Student: The target is a KTSC domain-containing protein from Edaphobacter: MPSSVIASMQYDAQKRTLTILYRGKRGAYRYYNVTPEEYDAFRTAPSKGAYLNETFKARQHPYERLNSSHFIHLVK

The starting binder is a nanobody, numbered sequentially along its chain: QVQLQESGGGLVQAGGSLRLSCAASGYTGIFALFGWYRQAPGKEREFVAAINLNGNPDYADSVKGRFTISRDNAKNTVYLQMNSLKPEDTAVYYCAAVGYGGDSSFYWGQGTQVTVSS

The predicted pose of the binder on its target:
């Protein structure tokens, strides 16, 4: 089921990161420490928007916003 | 340094077709997400389409069935085939790319004008 908030996603299993591109002006975010199991649950969720807000954000993954070069929670 | 160069925009009559291309230069990696946004005068920029490394495309509802996105990773190029164009598709189309792996950058092109006359 497509999400009205999430435009696209890319998981990197080697680095265990999930990159989310949003539909509006929000841009892209990269979330760290995302296990393959967590990603599979997210990918297959009936509503990705609901999963994002109710489950994924509650896990408080370190993340960075990719619209600028500024890192909020990470050392590269 | 890294530049996204759009091409293929122009003026077309409603019902017609255009194919947009966006080639990256100055970049040796592969993008995690490659795609298109558009902005019409007086409106906010909106998502059009993106394609990830796995080849999975995503589209805005307003373009599904009419637009097709594809990518050529060897050329670091993304394409947008636009069919059955409508006047409401008139906008500046911006190429967008998101880095992969250790690249935390979000890249934007300068835009190409698409004008659909009725």
């Amino acid at each position: 089921m497509p999400s009205s908030v999430i435009a696209s996603m890319q998981y990197d299993a080697q680095k265990r990161t999930l990159t989310i591109l949003y539909r509006g002006k929000r841009g892209a975010y990269r979330y760290y420490n995302v296990t393959p199991e967590e990603y599979d649950a997210f990918r297959t969720a009936p509503s990705k928007g609901a999963y994002l807000n109710e489950t994924f954000k509650a896990r408080q993954h370190p993340y960075e916003r990719l619209n600028s070069s500024h890192f909020i929670h990470l050392v590269k | 340094q890294v530049q996204l160069q759009e091409s293929g925009g122009g003026l077309v009559q409603a019902g017609g077709s255009l194919r947009l291309s966006c080639a990256a230069s100055g970049y040796t990696g592969i993008f995690a997400l490659f795609g298109w946004y558009r902005q019409a005068p007086g409106k906010e920029r909106e998502f059009v389409a993106a394609i990830n490394l796995n080849g999975n495309p995503d589209y805005a509802d307003s373009v599904k069935g009419r637009f097709t996105i594809s990518r050529d990773n060897a050329k670091n190029t993304v394409y947008l085939q636009m069919n059955s164009l409508k006047p409401e598709d008139t906008a500046v189309y911006y190429c967008a790319a998101v880095g992969y792996g250790g690249d935390s950058s979000f890249y934007w092109g300068q835009g190409t004008q698409v004008t659909v006359s009725s």

Where does it sit?

Tutor: Across the target's strands and neighbouring loops. CDR1 and CDR2 meet the target stretch from Ala7 to Gln10, framework residues lie against target Tyr22, Arg23 and Lys25, and CDR3 reaches target Leu21, Ala28, Arg30, Glu64 and Leu66. All structures and binding effects here are computed, not measured.

Student: What does Tyr100Arg/Ser104Lys do in CDR3?

Tutor: It is predicted to weaken binding greatly. Tyr100 originally rests against target Gln10 and Asp12, and Ser104 hydrogen-bonds to target Glu64. The mutant cannot be placed reliably, though two added positive charges may be unwelcome near target Arg30.

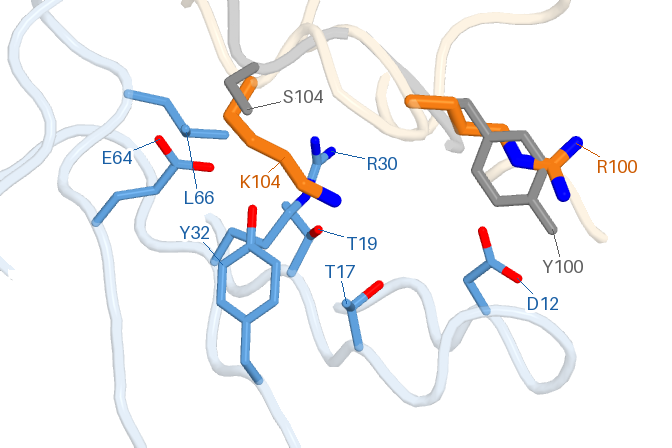
Tyr100Arg/Ser104Lys near target Asp12, Arg30 and Glu64, with old side chains gray, new ones orange and target residues blue. Here and below, any dashes link polar atoms that lie close in one sampled model; the text follows the consensus of the predictions, so the two can differ.

Student: And Ala32Leu/Val98Gly, in CDR1 and CDR3?

Tutor: The modelled interface deteriorates sharply. In the starting design, Ala32 touches target Gln10 and Val98 touches target Ala28; the new contacts are uncertain. Glycine could leave a hydrophobic gap, but this pair alone cannot separate the replacements.

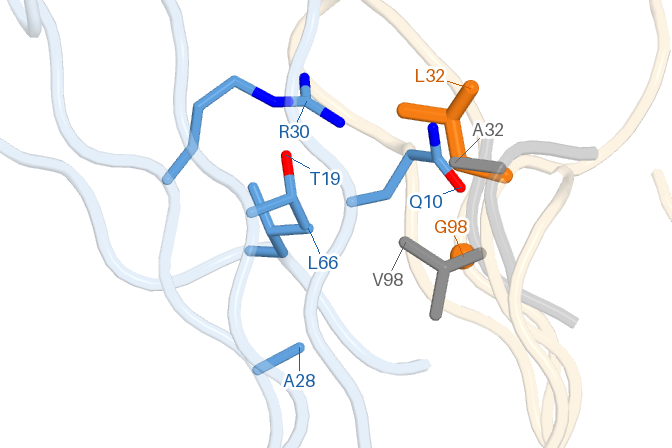
Ala32Leu/Val98Gly beside target Gln10, Thr19 and Ala28.

Student: What about Ala32Leu/Ser104Gly?

Tutor: The predicted effect is positive, and this becomes the working design. The longer Leu32 reaches target Thr19 as well as Gln10, while Gly104 gives up the bond to target Glu64 and only grazes Asn67. Binder Leu33 and Tyr37 gain packing, although Glu44 and Tyr100 lose theirs. Since leucine is tolerated here, Val98Gly probably explains the previous result.

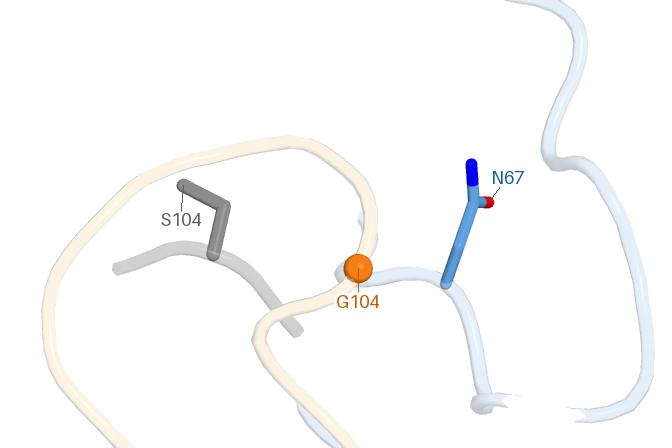
Ser104Gly beside target Asn67.

Student: How does Asn54Leu/Phe106Glu fare, in CDR2 and CDR3?

Tutor: It is expected to be a much weaker binder. Asn54 hydrogen-bonds to target Gln10, and Phe106 lies against target Leu21, Gly27, Ala28, Leu66 and Asn67. No dependable arrangement emerges for the mutant. Leucine's side chain cannot form that bond, and glutamate presumably suits the largely nonpolar patch poorly.

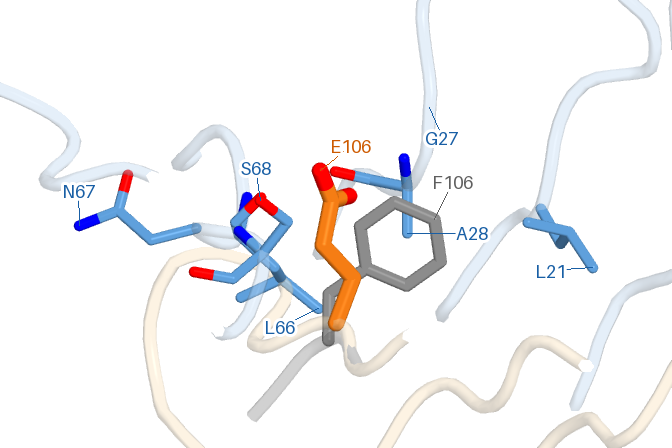
Phe106Glu among target Leu21, Ala28 and Leu66.

Student: What happens with Leu32Lys/Phe34Leu in CDR1?

Tutor: The predicted effect is strongly negative. Leu32 covers target Gln10 and Thr19, whereas Phe34 only brushes target Leu21. The mutant's position is unresolved; lysine may put charge into a packed spot, or losing the ring may disturb the nanobody's own structure.

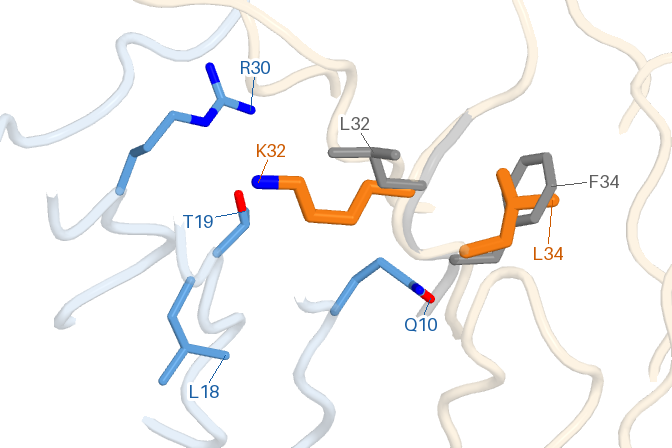
Leu32Lys/Phe34Leu near target Gln10 and Thr19.

Student: And Tyr59Gly/Val98Thr, in CDR2 and CDR3?

Tutor: This pair is predicted to weaken binding severely. The backbone of Tyr59 bonds to target Arg23, and Val98 sits against target Ala28. Without trustworthy new contacts, I can only infer that glycine loosens the backbone or that threonine is too polar, despite its valine-like shape.

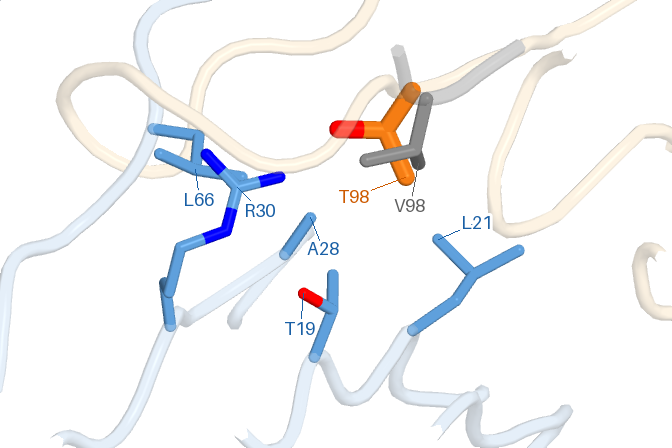
Val98Thr near target Leu21, Ala28 and Arg30.

Student: What of Leu33Tyr/Tyr107Val, in CDR1 and CDR3?

Tutor: The modelled interface deteriorates greatly. Leu33 nestles among target Ser8 to Gln10 and Thr19 to Leu21, while Tyr107 makes no consistent contact. The mutant has no convincing placement. Tyrosine may be too large for the space at 33, although an indirect effect from 107 remains possible.

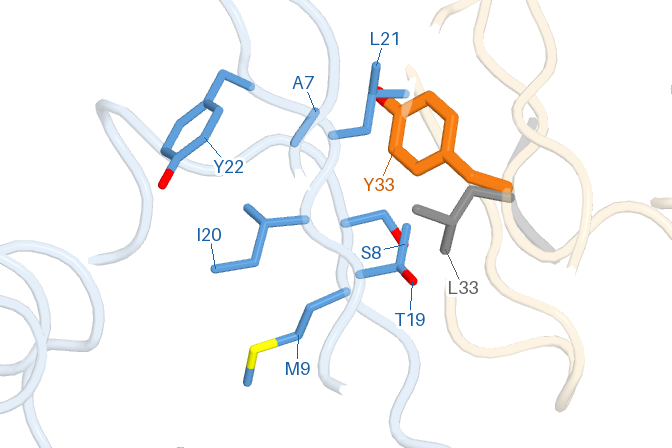
Leu33Tyr among target Ser8, Met9, Thr19 and Leu21.

Student: And Leu33Ile/Asp103Gly, in the same loops?

Tutor: This is expected to be a stronger binder, and both replacements join the working design. Ile33 keeps leucine's contacts except target Ile20. Asp103 only skims target Glu64 and Asn67, but Gly103 bonds to Glu64 through its backbone, and binder Gly104 and Ser105 gain backbone-to-backbone bonds with target Leu66. Glycine's flexibility plausibly lets CDR3 settle there, though neither replacement is tested alone.

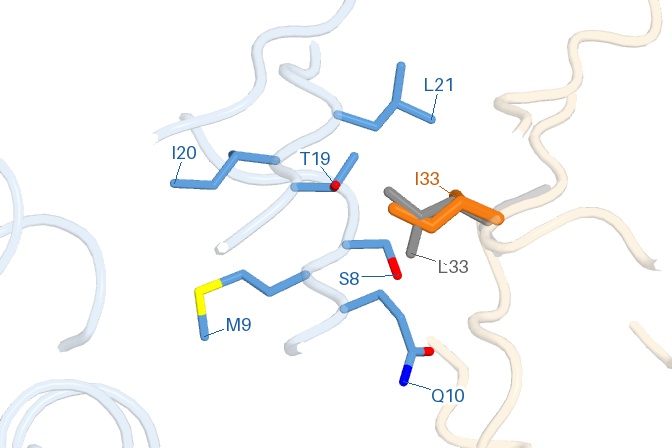
Leu33Ile among target Ser8, Gln10, Thr19 and Leu21.

Student: What does Asp58Trp/Gly103Glu do, in CDR2 and CDR3?

Tutor: Its predicted effect is negative. Asp58's salt bridge with target Arg23 gives way to tryptophan packing against target Ala7 and Ser8, and binder Tyr59 loses its backbone bond to that arginine. Glu103 retains the backbone bond to target Glu64. The bulky ring may displace CDR2, or the glutamate's charge may be unfavourable.

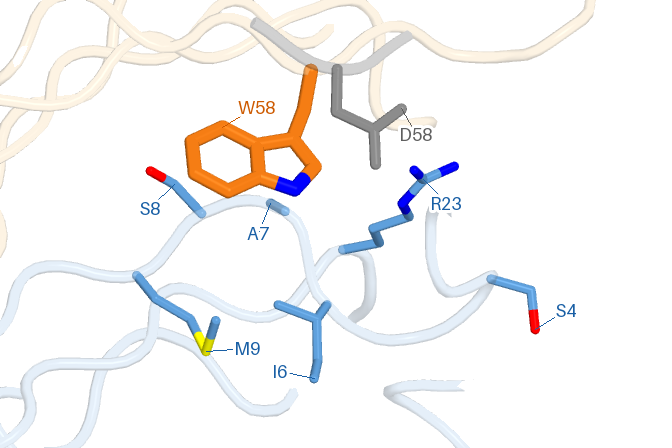
Asp58Trp near target Ala7, Ser8 and Arg23.

Student: How about Ala50Thr/Gly101Thr, also in CDR2 and CDR3?

Tutor: It is expected to be a far weaker binder. Thr50 adds target Ser8 to alanine's contact with Ala7, but Thr101 loses glycine's backbone bond to target Arg30. The backbone bonds from binder residues 103 to 105 also disappear, although Ser105 now leans on target Leu66. This suggests that a branched side chain at 101 reshapes the loop.

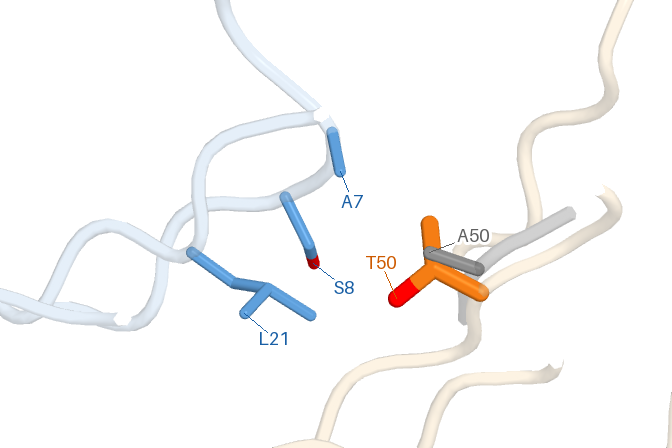
Ala50Thr beside target Ala7, Ser8 and Leu21.

Student: And Ile51Arg/Asn54Phe, within CDR2?

Tutor: The modelled interface deteriorates. Either residue at 51 scarcely reaches target Ser8, while Phe54 replaces a hydrogen bond to target Gln10 with a glancing touch. Binder Asn52 gains contacts with both target residues, apparently too little to compensate.

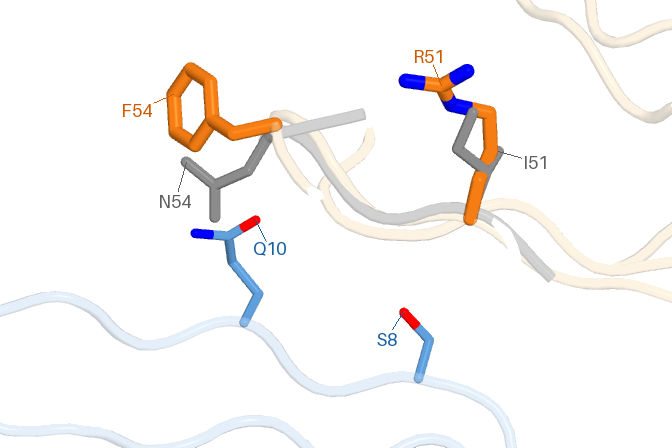
Ile51Arg/Asn54Phe near target Ser8 and Gln10.

Student: What comes of Ile51Ser/Asn52Ile?

Tutor: The predicted effect is very negative. Ile51 has little contact with the target, but Asn52 hydrogen-bonds to the backbone of target Met9. The mutant's geometry is uncertain; isoleucine lacks a polar side chain and may leave that strand's backbone without a partner.

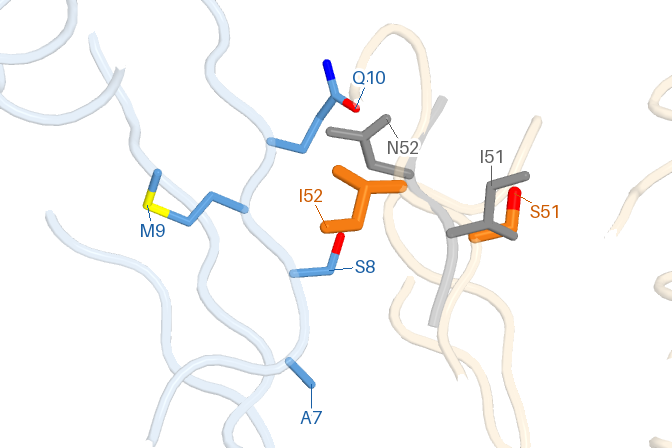
Ile51Ser/Asn52Ile beside target Ser8, Met9 and Gln10.

Student: And Ile51Thr/Asn54Tyr?

Tutor: That is predicted to weaken binding. Thr51 stays marginal to target Ser8, and Tyr54 rests against target Gln10 without asparagine's hydrogen bond. Binder Leu32 also loses target Thr19, and Tyr100 loses a backbone bond to target Arg30. Both aromatic replacements at 54 suggest that a small amide fits better, but each accompanies a change at 51.

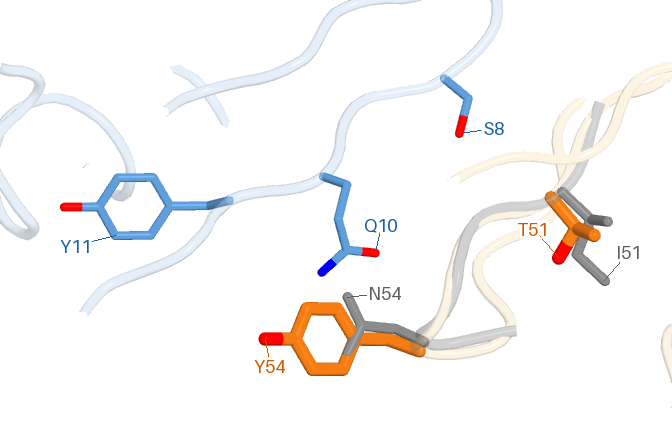
Ile51Thr/Asn54Tyr near target Ser8, Gln10 and Tyr11.

Student: What does Tyr100Phe/Phe106Val do in CDR3?

Tutor: The modelled interface deteriorates badly. Tyr100 bonds to target Arg30 through its backbone, which phenylalanine could also do. Phe106 spans the patch around target Leu21 and Ala28 and shares a backbone bond with target Leu66. The new contacts cannot be assigned, but valine is probably too small to cover that surface.

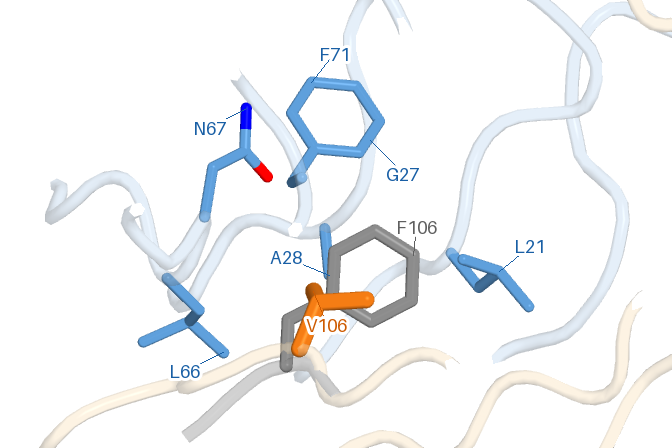
Phe106Val among target Leu21, Ala28 and Leu66.

Student: How does Ile33Thr/Gly101Asp fare?

Tutor: A much weaker binder is expected. Ile33 fills the space between target Ser8, Gln10, Thr19 and Leu21, and Gly101 bonds to target Arg30. The mutant finds no clear docking position. Threonine may supply too little hydrophobic bulk, and aspartate may restrict the loop despite its potential attraction to arginine.

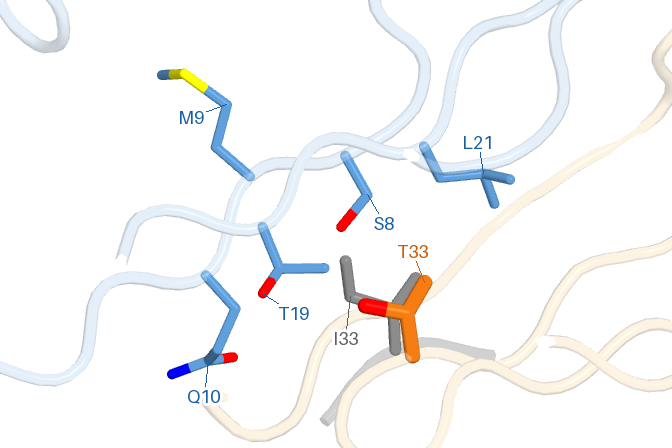
Ile33Thr among target Ser8, Gln10, Thr19 and Leu21.

Student: And Asp58Asn/Tyr100Ser?

Tutor: The modelled interface improves, so both enter the working design. Asn58 exchanges the salt bridge with target Arg23 for a hydrogen bond to the backbone of target Ala7; unlike aspartate, its amide can donate one. Ser100 keeps the backbone bond to target Arg30, suggesting that the ring is dispensable. Either replacement could account for the gain.

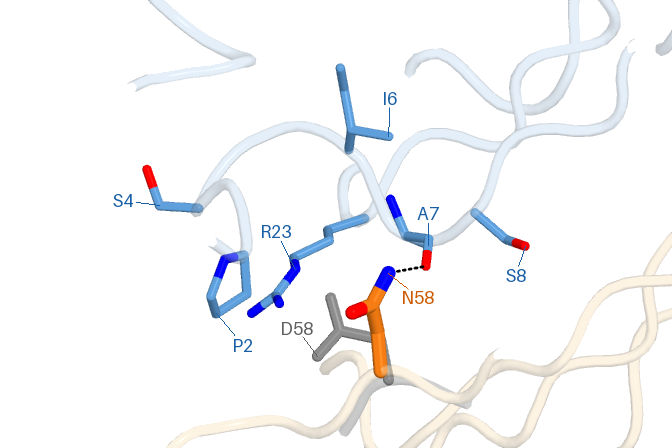
Asp58Asn near target Ala7, Ser8 and Arg23.

Student: Which design is best overall?

Tutor: The one carrying Ala32Leu/Leu33Ile/Asp58Asn/Tyr100Ser/Asp103Gly/Ser104Gly. Its interface is confidently modelled, and it is expected to be a much stronger binder than the starting nanobody: QVQLQESGGGLVQAGGSLRLSCAASGYTGIFLIFGWYRQAPGKEREFVAAINLNGNPNYADSVKGRFTISRDNAKNTVYLQMNSLKPEDTAVYYCAAVGSGGGGSFYWGQGTQVTVSS

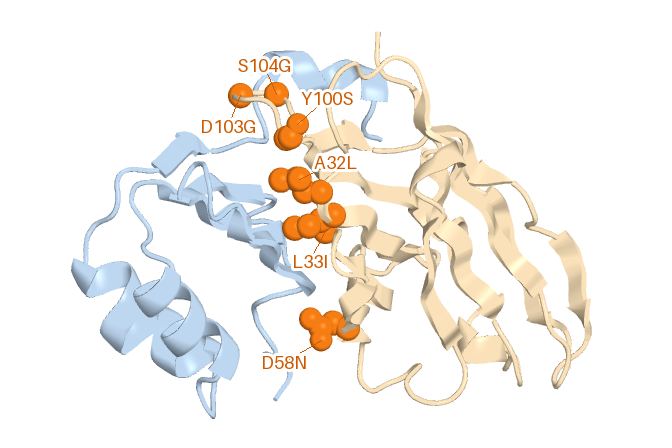
The final complex, with the target pale blue, the binder pale orange and side chains that differ from the start as orange spheres.

Student: What does this target want from a binder?

Tutor: The replacements come in pairs, so preferences at single positions are inferences. The predictions favour well-fitted hydrophobic side chains: Leu32 and Ile33 against target Gln10 and Thr19, and Val98 and the large Phe106 ring over target Leu21 and Ala28. Framework Tyr37 and Phe47 add packing against target Arg23.

In CDR2, they favour small amides that can hydrogen-bond: Asn52 and Asn58 to the target's backbone, and Asn54 to target Gln10. In CDR3, they favour glycine at 101, 103 and 104, with serine sufficient at 100, so that the loop's backbone can meet target Arg30, Glu64 and Leu66.

They argue against charge at binder positions 32 and 106, bulky rings at 33, 54 and 58, smaller or more polar residues at 33, 98 and 106, and adding a side chain at 101.